User: The target is a thioesterase from Bacillales: MFTKQINVRFSECDGLGHVNNTTYYVYMEEARVDLFSLFIPTLDLNEWNLIVASTRCDYLRQVTFAETITVYTWLSRIGSSSMMIEHALQNADGLWVARGQAVMISYDYKDQQATPITADVREILSKHMSAPDGVPDIR

The starting antibody Fv is: VH: EVQLVQSGAEVKKPGSSVKVSCKASGYSFDFSYMHWVRQAPGQGLEWIGEIIPVVGLTNYNQKFKDRATLTVDKSTSTAYMELSSLRSEDTAVYYCAREGGGTSREGAFVIWGQGTLVTVSS VL: DIQMTQSPSSVSASVGDRVTITCKASQGISNYYAWYQQKPGKSPKLLIYAANNLQSGVPSRFSDSGSGTDFTLTISSLQPEDFATYFCQQLKNPTLTFGGGTKVEIK

Folding the sequences together gives this model.
């Protein structure tokens, strides 16, 4: 699994002082960058071969300015051309604040079609399929 | 709670098609891979293919790719498997099955439908 | 494609016996495999996934061992409800494949 720490910024909170629901998707996207680098080591947009086709997020607890959030990211499935990516967000007190999923597709933008995940990439991805302990179920 | 309920048994003639339905309830249909597996009488299990409903992307066993079509209707949480150009050796029980969610069963099939007997005879 | 060769094809056993079922993959599959139980006229039921992870509700008399290419399902003390057919499955290759099955019958 991958981990990413995020410090909640003032501009990420709404008028009620809590992280805006849409901002959780930005945190999850930031947490996927290490996963992207397995497909595109340089992160060069000219070499980009991935689509994030759909995402979802369940909000469990409110988060406020100046909190530190840890985003855990792992794979629950590696398909032929698709991947199910899991996210779990934890506050500094060890409480789960959000749970998310993303479907990512290995993709050829020139030919506009899904492409097989190569055996080499699949082997590396297979090392990131363990979830953190106590992860909340997604509904 | 979590259920996969399949359509009823069918009797088909060689050369025709069959479309089996699998209605899901009690879980996130869109973000769970759905699989189709068949079992001929007295035989083992044979994987037909998979679909990820949220985007409709499929992956087929090479044996079936020219005859099998997997689809979903997200509005009714229903998956479909269509098999064309039926032969007598396609006589089998057809199952839908769902992967485990969230904490990874590493693709294992946690929930299975009750099965649909398809009989192909002249 | 990865072939799964399962043995024996059947075993006759008595209640209380230790039963061992073997599955061999044609290539290394690490821990990417599962075991299923199927009773006559019923759908398969997941028993074990990814090296000794028992599915919820599965009795502790079921266990597995092995890695790489060779895997063994063990029933430590066979019970009347365990007379069934057992299948292994590999989950590493995108084309999923099952073993041929092992029928456990009353002796």
């Amino acid at each position: 699994m991958f981990t990413k720490q995020i410090n909640v910024r003032f501009s990420e909170c709404d008028g009620l002082g809590h992280v805006n629901n849409t901002t959780y998707y930005v945190y999850m996207e930031e947490a996927r960058v290490d996963l992207f680098s397995l497909f595109i080591p340089t992160l060069d947009l000219n070499e980009w071969n991935l689509i994030v086709a759909s995402t979802r997020c369940d909000y469990l607890r409110q988060v406020t300015f100046a909190e530190t959030i840890t985003v855990y990211t792992w794979l629950s499935r590696i398909g032929s051309s698709s991947m199910m990516i899991e996210h779990a967000l934890q506050n500094a007190d060890g409480l789960w604040v959000a749970r998310g999923q993303a479907v990512m597709i290995s993709y050829d933008y020139k030919d506009q079609q899904a492409t097989p995940i190569t055996a080499d990439v699949r082997e590396i991805l297979s090392k990131h399929m363990s979830a953190p302990d106590g992860v909340p179920d997604i509904r | 709670e979590v259920q996969l309920v399949q359509s009823g048994a069918e009797v088909k003639k060689p050369g025709s098609s069959v479309k089996v339905s699998c209605k899901a309830s009690g879980y996130s249909f869109d973000f769970s891979y759905m699989h189709w597996v068949r079992q001929a009488p007295g035989q083992g299990l044979e994987w037909i293919g998979e679909i990820i409903p949220v985007v409709g992307l499929t992956n087929y066993n090479q044996k079936f790719k020219d005859r099998a079509t997997l689809t979903v209707d997200k509005s009714t949480s229903t998956a479909y498997m269509e098999l064309s150009s039926l032969r007598s050796e396609d006589t089998a029980v057809y199952y839908c099955a769902r992967e485990g969610g969230g904490t990874s069963r590493e693709g294992a099939f946690v929930i299975w439908g009750q099965g649909t007997l398809v009989t192909v005879s002249s | 494609d990865i072939q799964m060769t399962q043995s024996p094809s059947s075993v006759s056993a008595s209640v209380g016996d230790r039963v061992t079922i073997t599955c061999k993959a044609s290539q290394g599959i690490s821990n990417y495999y599962a075991w299923y139980q199927q009773k006559p006229g019923k759908s398969p039921k997941l028993l074990i996934y990814a090296a000794n992870n028992l599915q919820s509700g599965v009795p502790s008399r079921f266990s597995d061992s092995g890695s790489g290419t060779d895997f063994t399902l063990t029933i430590s003390s066979l019970q009347p409800e365990d007379f069934a057919t057992y299948f292994c499955q590999q989950l590493k290759n995108p084309t999923l494949t099952f073993g041929g099955g092992t029928k456990v019958e009353i002796k």

Where do they meet?

Reply: The heavy chain covers a sheet bearing target R56, R77, M84 and V103, while the light chain meets a helix bearing target R122, E123 and S126. All structures and outcomes here are computed from models of the interface, not measured. Numbering is sequential along each chain, and antibody residues are marked heavy or light.

User: What about heavy S to T at position 28 and L to A at 57, with light K to Y at 92?

Reply: Heavy S28 hydrogen-bonds to target R56, heavy L57 touches target S82 and I105, and light K92 pairs with target E123. This variant is a far poorer predicted binder than the start. No reliable pose emerges, though alanine may leave target I105 uncovered.

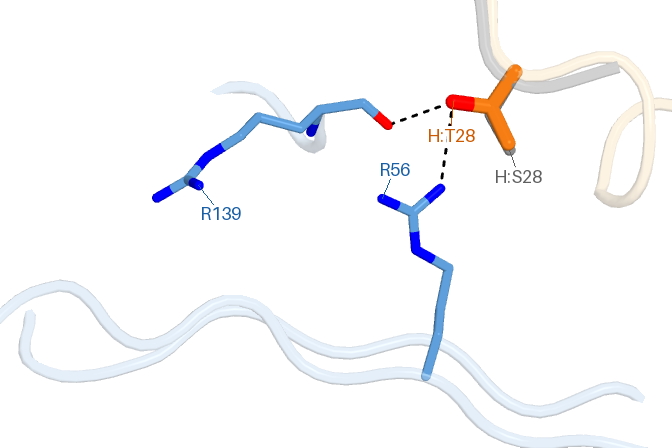
Heavy S to T at 28 near target R56 and R139, with the old side chain gray, the new orange and the target blue. Only one of the repeated predictions is pictured each time, with dashes for its possible hydrogen bonds; the text follows the consensus of the predictions, so the two can differ.

User: And heavy S to E at 28, E to W at 50 and G to Q at 107, with light P to V at 94?

Reply: The originals respectively bond to target R56, pair with R77, graze S76, and rest against S80 and R122. Computed binding goes down sharply. The placement is uncertain, but losing an acid beside target R77 may contribute.

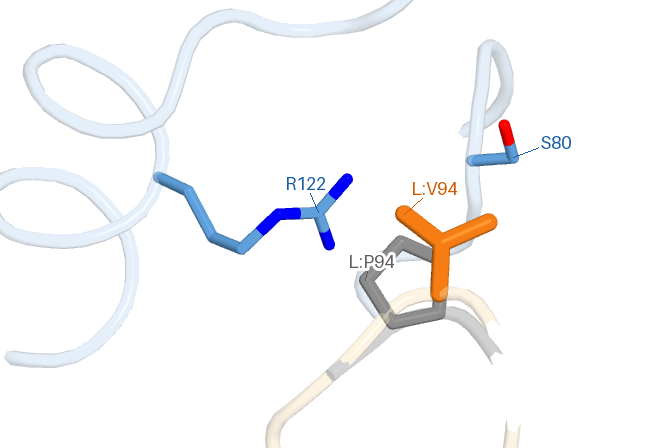
Light P to V at 94, overlaid on the parent pose near target S80 and R122.

User: Heavy F to W at 31, with light P to D at 94?

Reply: Heavy F31 lies across target S54, T55, R56, M84, Q101 and V103; light P94 touches target S80 and R122. The variant underperforms in silico. Tryptophan adds target A102, but aspartate loses target R122 and heavy V54 leaves target V103, perhaps outweighing that gain.

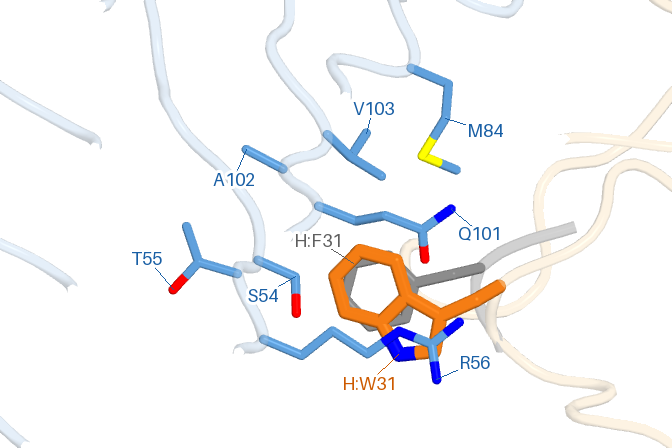
Heavy F to W at 31 among target R56, M84, A102 and V103.

User: Heavy E to Y at 99, G to Y at 102 and T to F at 103?

Reply: Heavy E99 forms a salt bridge with target R77, the heavy G102 backbone bonds to target W74 and R99, and heavy T103 touches target V135. Computed binding is about unchanged, so the start stays. Heavy Y99 meets target S76 and R77, heavy Y102 grazes target R139, and heavy F103 meets target D137, apparently an even trade.

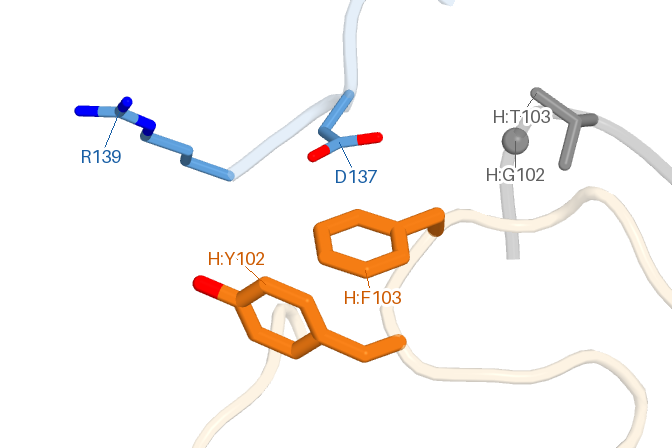
Heavy T to F at 103 and G to Y at 102, overlaid on the variant's pose near target D137 and R139.

User: Heavy V to K at 55, G to E at 102 and G to E at 107, with light Y to H at 32?

Reply: The originals respectively contact target A53, bond to W74 and R99, graze S76, and engage S126 and M129. These replacements are predicted to destabilize the complex greatly. No dependable pose shows why; three new charges may be hard to accommodate.

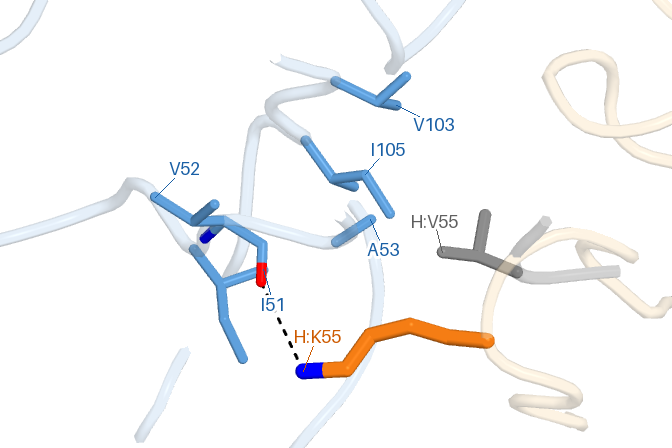
Heavy V to K at 55 near target A53, V103 and I105.

User: Heavy F to W at 31, G to S at 102, R to P at 105 and E to G at 106?

Reply: Heavy F31 covers the sheet, heavy G102 bonds to target W74 and R99, heavy R105 has no lasting partner, and heavy E106 skims target S76 and M129. This is a better predicted binder and becomes the parent sequence. Tryptophan adds target A102, serine keeps both partners, proline skims target S76 and M129, and glycine bonds backbone to backbone with target S76. The loop may fit better, though no replacement is tested alone.

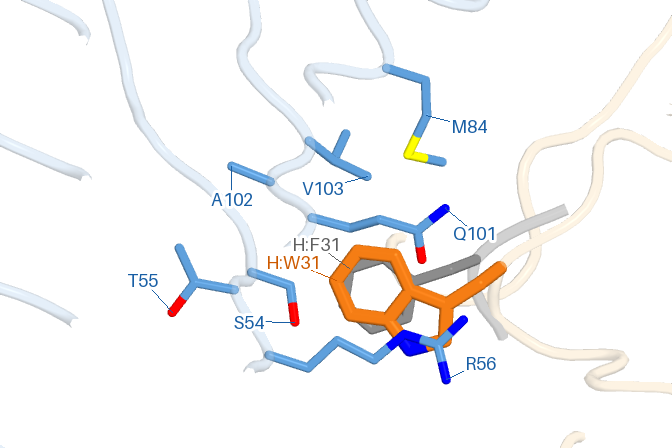
Heavy F to W at 31 against target S54, R56, Q101 and A102.

User: Heavy Y to G at 33, L to M at 57, S to N at 102 and G to K at 106?

Reply: Heavy Y33 touches target R77 and M84 and bonds to S82. The others respectively contact target S82 and I105, W74 and R99, and S76. The variant underperforms badly in silico, without a trustworthy pose. Removing the tyrosine ring plausibly leaves a cavity.

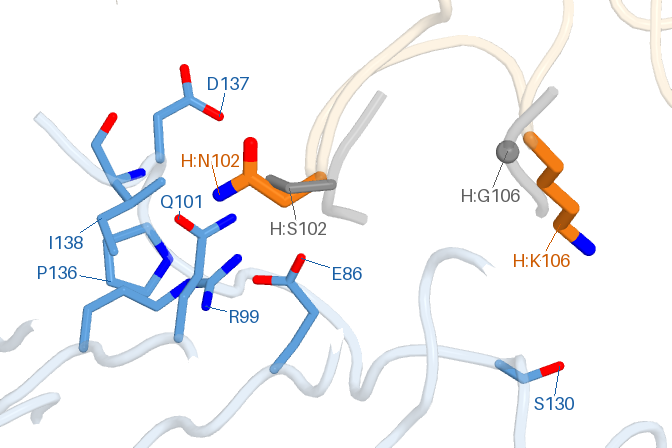
Heavy S to N at 102 and G to K at 106, overlaid on the parent pose near target E86, R99 and D137.

User: Heavy S to D at 28 and E to D at 99, with light P to S at 94?

Reply: The originals respectively graze target R56, pair with R77, and touch S80 and R122. The result is a poorer predicted binder. Heavy D28 pairs with target R56 and the light S94 backbone bonds to target R77. However, heavy D99 loses target R77, light S94 loses target R122, and contacts with target V103 and W74 drop away, probably costing more.

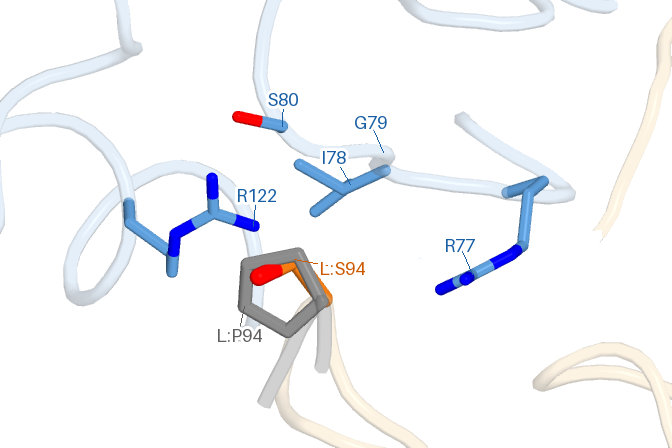
Light P to S at 94 near target R77, G79, S80 and R122.

User: Heavy E to R at 50, S to P at 102 and T to V at 103, with light Y to A at 32?

Reply: The respective target partners are R77; W74 and R99; A131 and V135; and S126 and M129. Computed binding falls steeply. The geometry is unresolved, but arginine could repel target R77, and proline cannot donate a hydrogen bond.

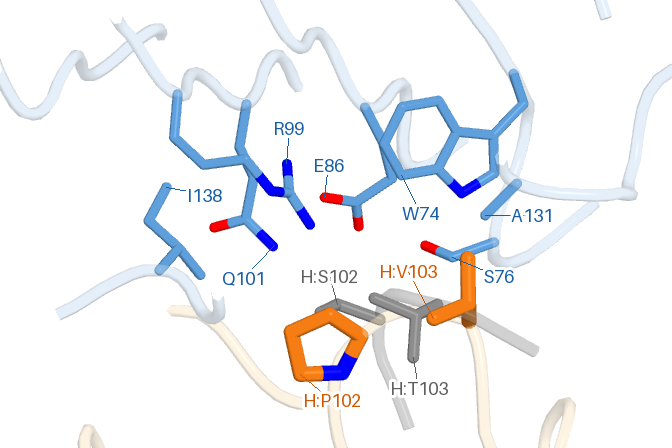
Heavy S to P at 102 and T to V at 103, overlaid on the parent pose near target W74, R99 and A131.

User: Heavy Y to F at 33, with light P to D at 94?

Reply: Heavy Y33 engages target R77, S82 and M84; light P94 meets target S80 and R122. The pair is predicted to destabilize the complex severely. Phenylalanine keeps only target R77, while aspartate bonds to target S80 but loses R122. Both the missing hydroxyl and the missing proline ring may matter.

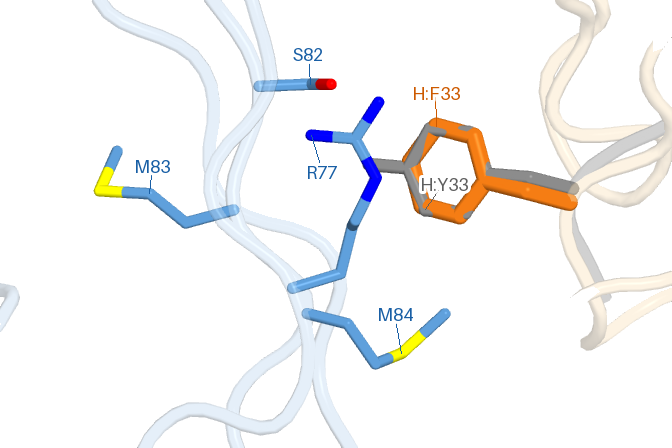
Heavy Y to F at 33 near target R77, S82 and M84.

User: Light Y to L at 32, K to Y at 92 and N to D at 93?

Reply: Light Y32 engages target S126 and M129, light K92 pairs with target E123, and light N93 has no regular partner. Computed binding goes up, making this the parent sequence. Leucine retains target M129, tyrosine bonds to target E123 and leans on S126, and aspartate stays free. Broader coverage of the helix may repay the lost salt bridge.

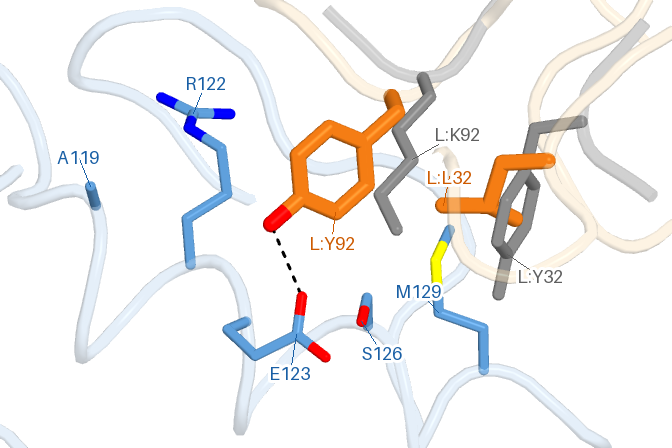
Light Y to L at 32 and K to Y at 92 near target E123, S126 and M129.

User: Heavy E to Q at both 50 and 99, with light P to Y at 94?

Reply: Both glutamates pair with target R77, and the proline touches target S80 and R122. This variant underperforms in silico. All three new residues contact target R77, but both salt bridges and the proline's contact with target R122 disappear, likely explaining the decline.

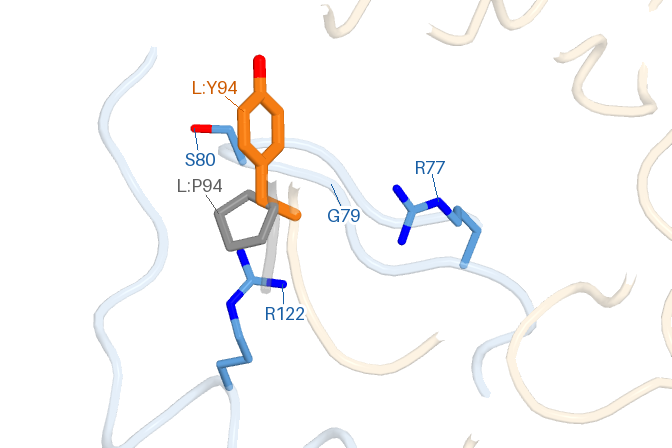
Light P to Y at 94 near target R77, S80 and R122.

User: Heavy S to N at 28 and E to D at 99?

Reply: Heavy S28 bonds to target R56, and heavy E99 pairs with target R77. The variant outperforms the parent sequence in silico and replaces it. Asparagine reaches target I138 and the R139 backbone. Aspartate only brushes target R77, but light P94 and L96 now engage that arginine, which may compensate.

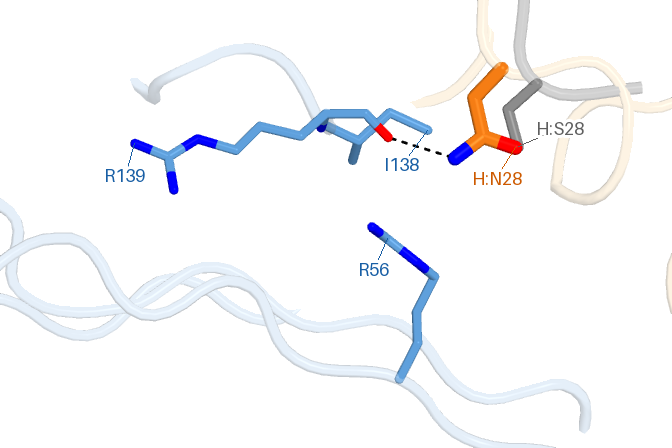
Heavy S to N at 28 near target R56, I138 and R139.

User: Heavy G to N at 107, with light L to W at 32?

Reply: Heavy G107 grazes target S76; light L32 rests on target S126 and M129. Computed binding goes down. Asparagine meets target R77 and tryptophan keeps both partners, but light Y92 loses target R122, perhaps displaced by the added bulk.

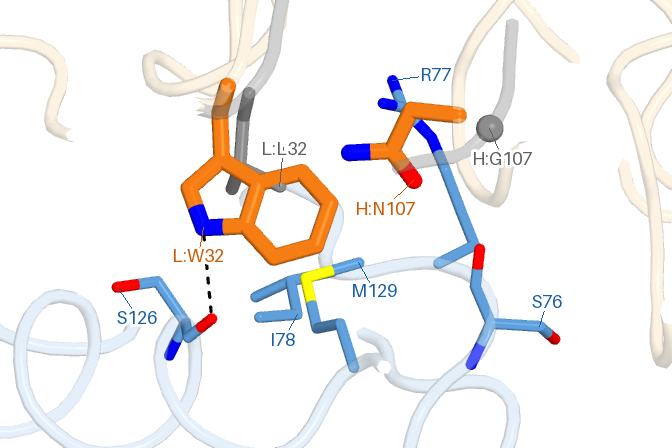
Light L to W at 32 and heavy G to N at 107 near target R77, S126 and M129.

User: Heavy E to D at 50, G to S at 101 and T to A at 103, with light Y to F at 92?

Reply: The originals respectively pair with target R77, skim S76, skim D137, and engage R122, E123 and S126. Predicted binding holds roughly level, and the parent sequence stays. Serine grazes target D137 and alanine has no steady partner. Aspartate keeps the salt bridge and phenylalanine covers the same helix residues, suggesting that charge and ring suffice.

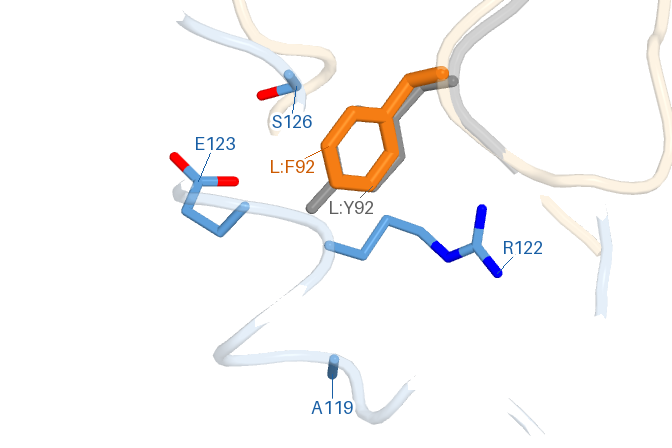
Light Y to F at 92 near target R122, E123 and S126.

User: Heavy L to D at 57, with light L to T at 91 and P to L at 94?

Reply: Heavy L57 covers target S82 and I105, light L91 brushes target R77, and light P94 engages target R77, S80 and R122. This is a poorer predicted binder. Threonine changes little, aspartate bonds to target S82 but loses I105, and leucine keeps only target R122. Heavy N28 also leaves target I138, so reduced nonpolar contact seems a likely cause.

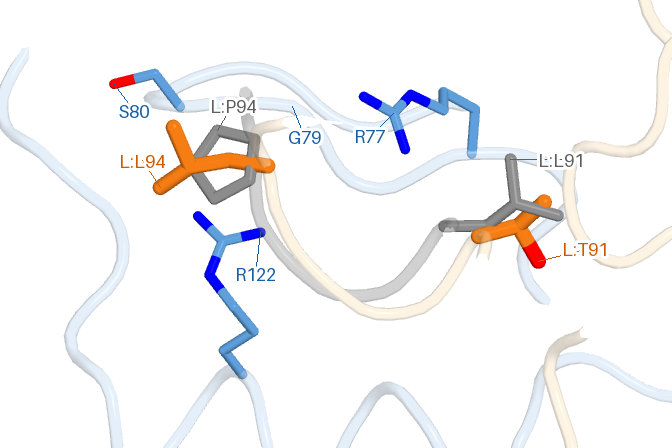
Light P to L at 94 and L to T at 91 near target R77, S80 and R122.

User: Which design comes out best, and what does this target want?

Reply: The best carries heavy N28, W31, D99, S102, P105 and G106 with light L32, Y92 and D93. It is a far better predicted binder than the start, with a confidently modelled interface: VH: EVQLVQSGAEVKKPGSSVKVSCKASGYNFDWSYMHWVRQAPGQGLEWIGEIIPVVGLTNYNQKFKDRATLTVDKSTSTAYMELSSLRSEDTAVYYCARDGGSTSPGGAFVIWGQGTLVTVSS VL: DIQMTQSPSSVSASVGDRVTITCKASQGISNLYAWYQQKPGKSPKLLIYAANNLQSGVPSRFSDSGSGTDFTLTISSLQPEDFATYFCQQLYDPTLTFGGGTKVEIK

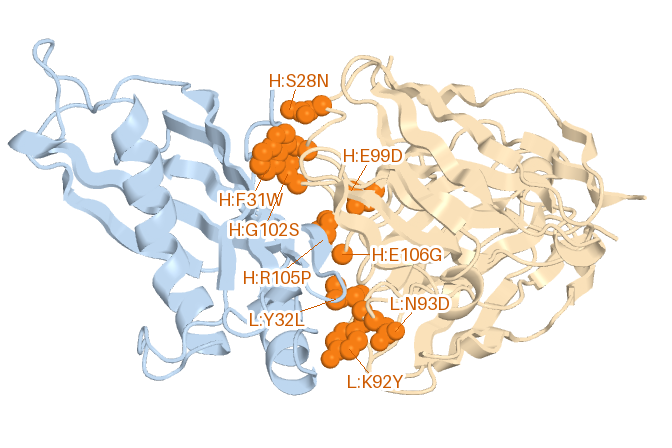
The final complex, with the target pale blue, the binder pale orange and changed side chains as orange spheres.

On the sheet, the predictions favor a large aromatic at heavy 31, tyrosine at heavy 33, nonpolar residues at heavy 55 and 57, and an acid at heavy 50 facing target R77. Around these, they favor asparagine at heavy 28 and small residues at heavy 102 and 106. Along the helix, they favor leucine at light 32, an aromatic at light 92 and proline at light 94.

Because the replacements come in groups, each preference is an inference. The predictions argue against removing the acid at heavy 50, trimming heavy Y33, replacing light P94, or putting charges at heavy 55 and 57.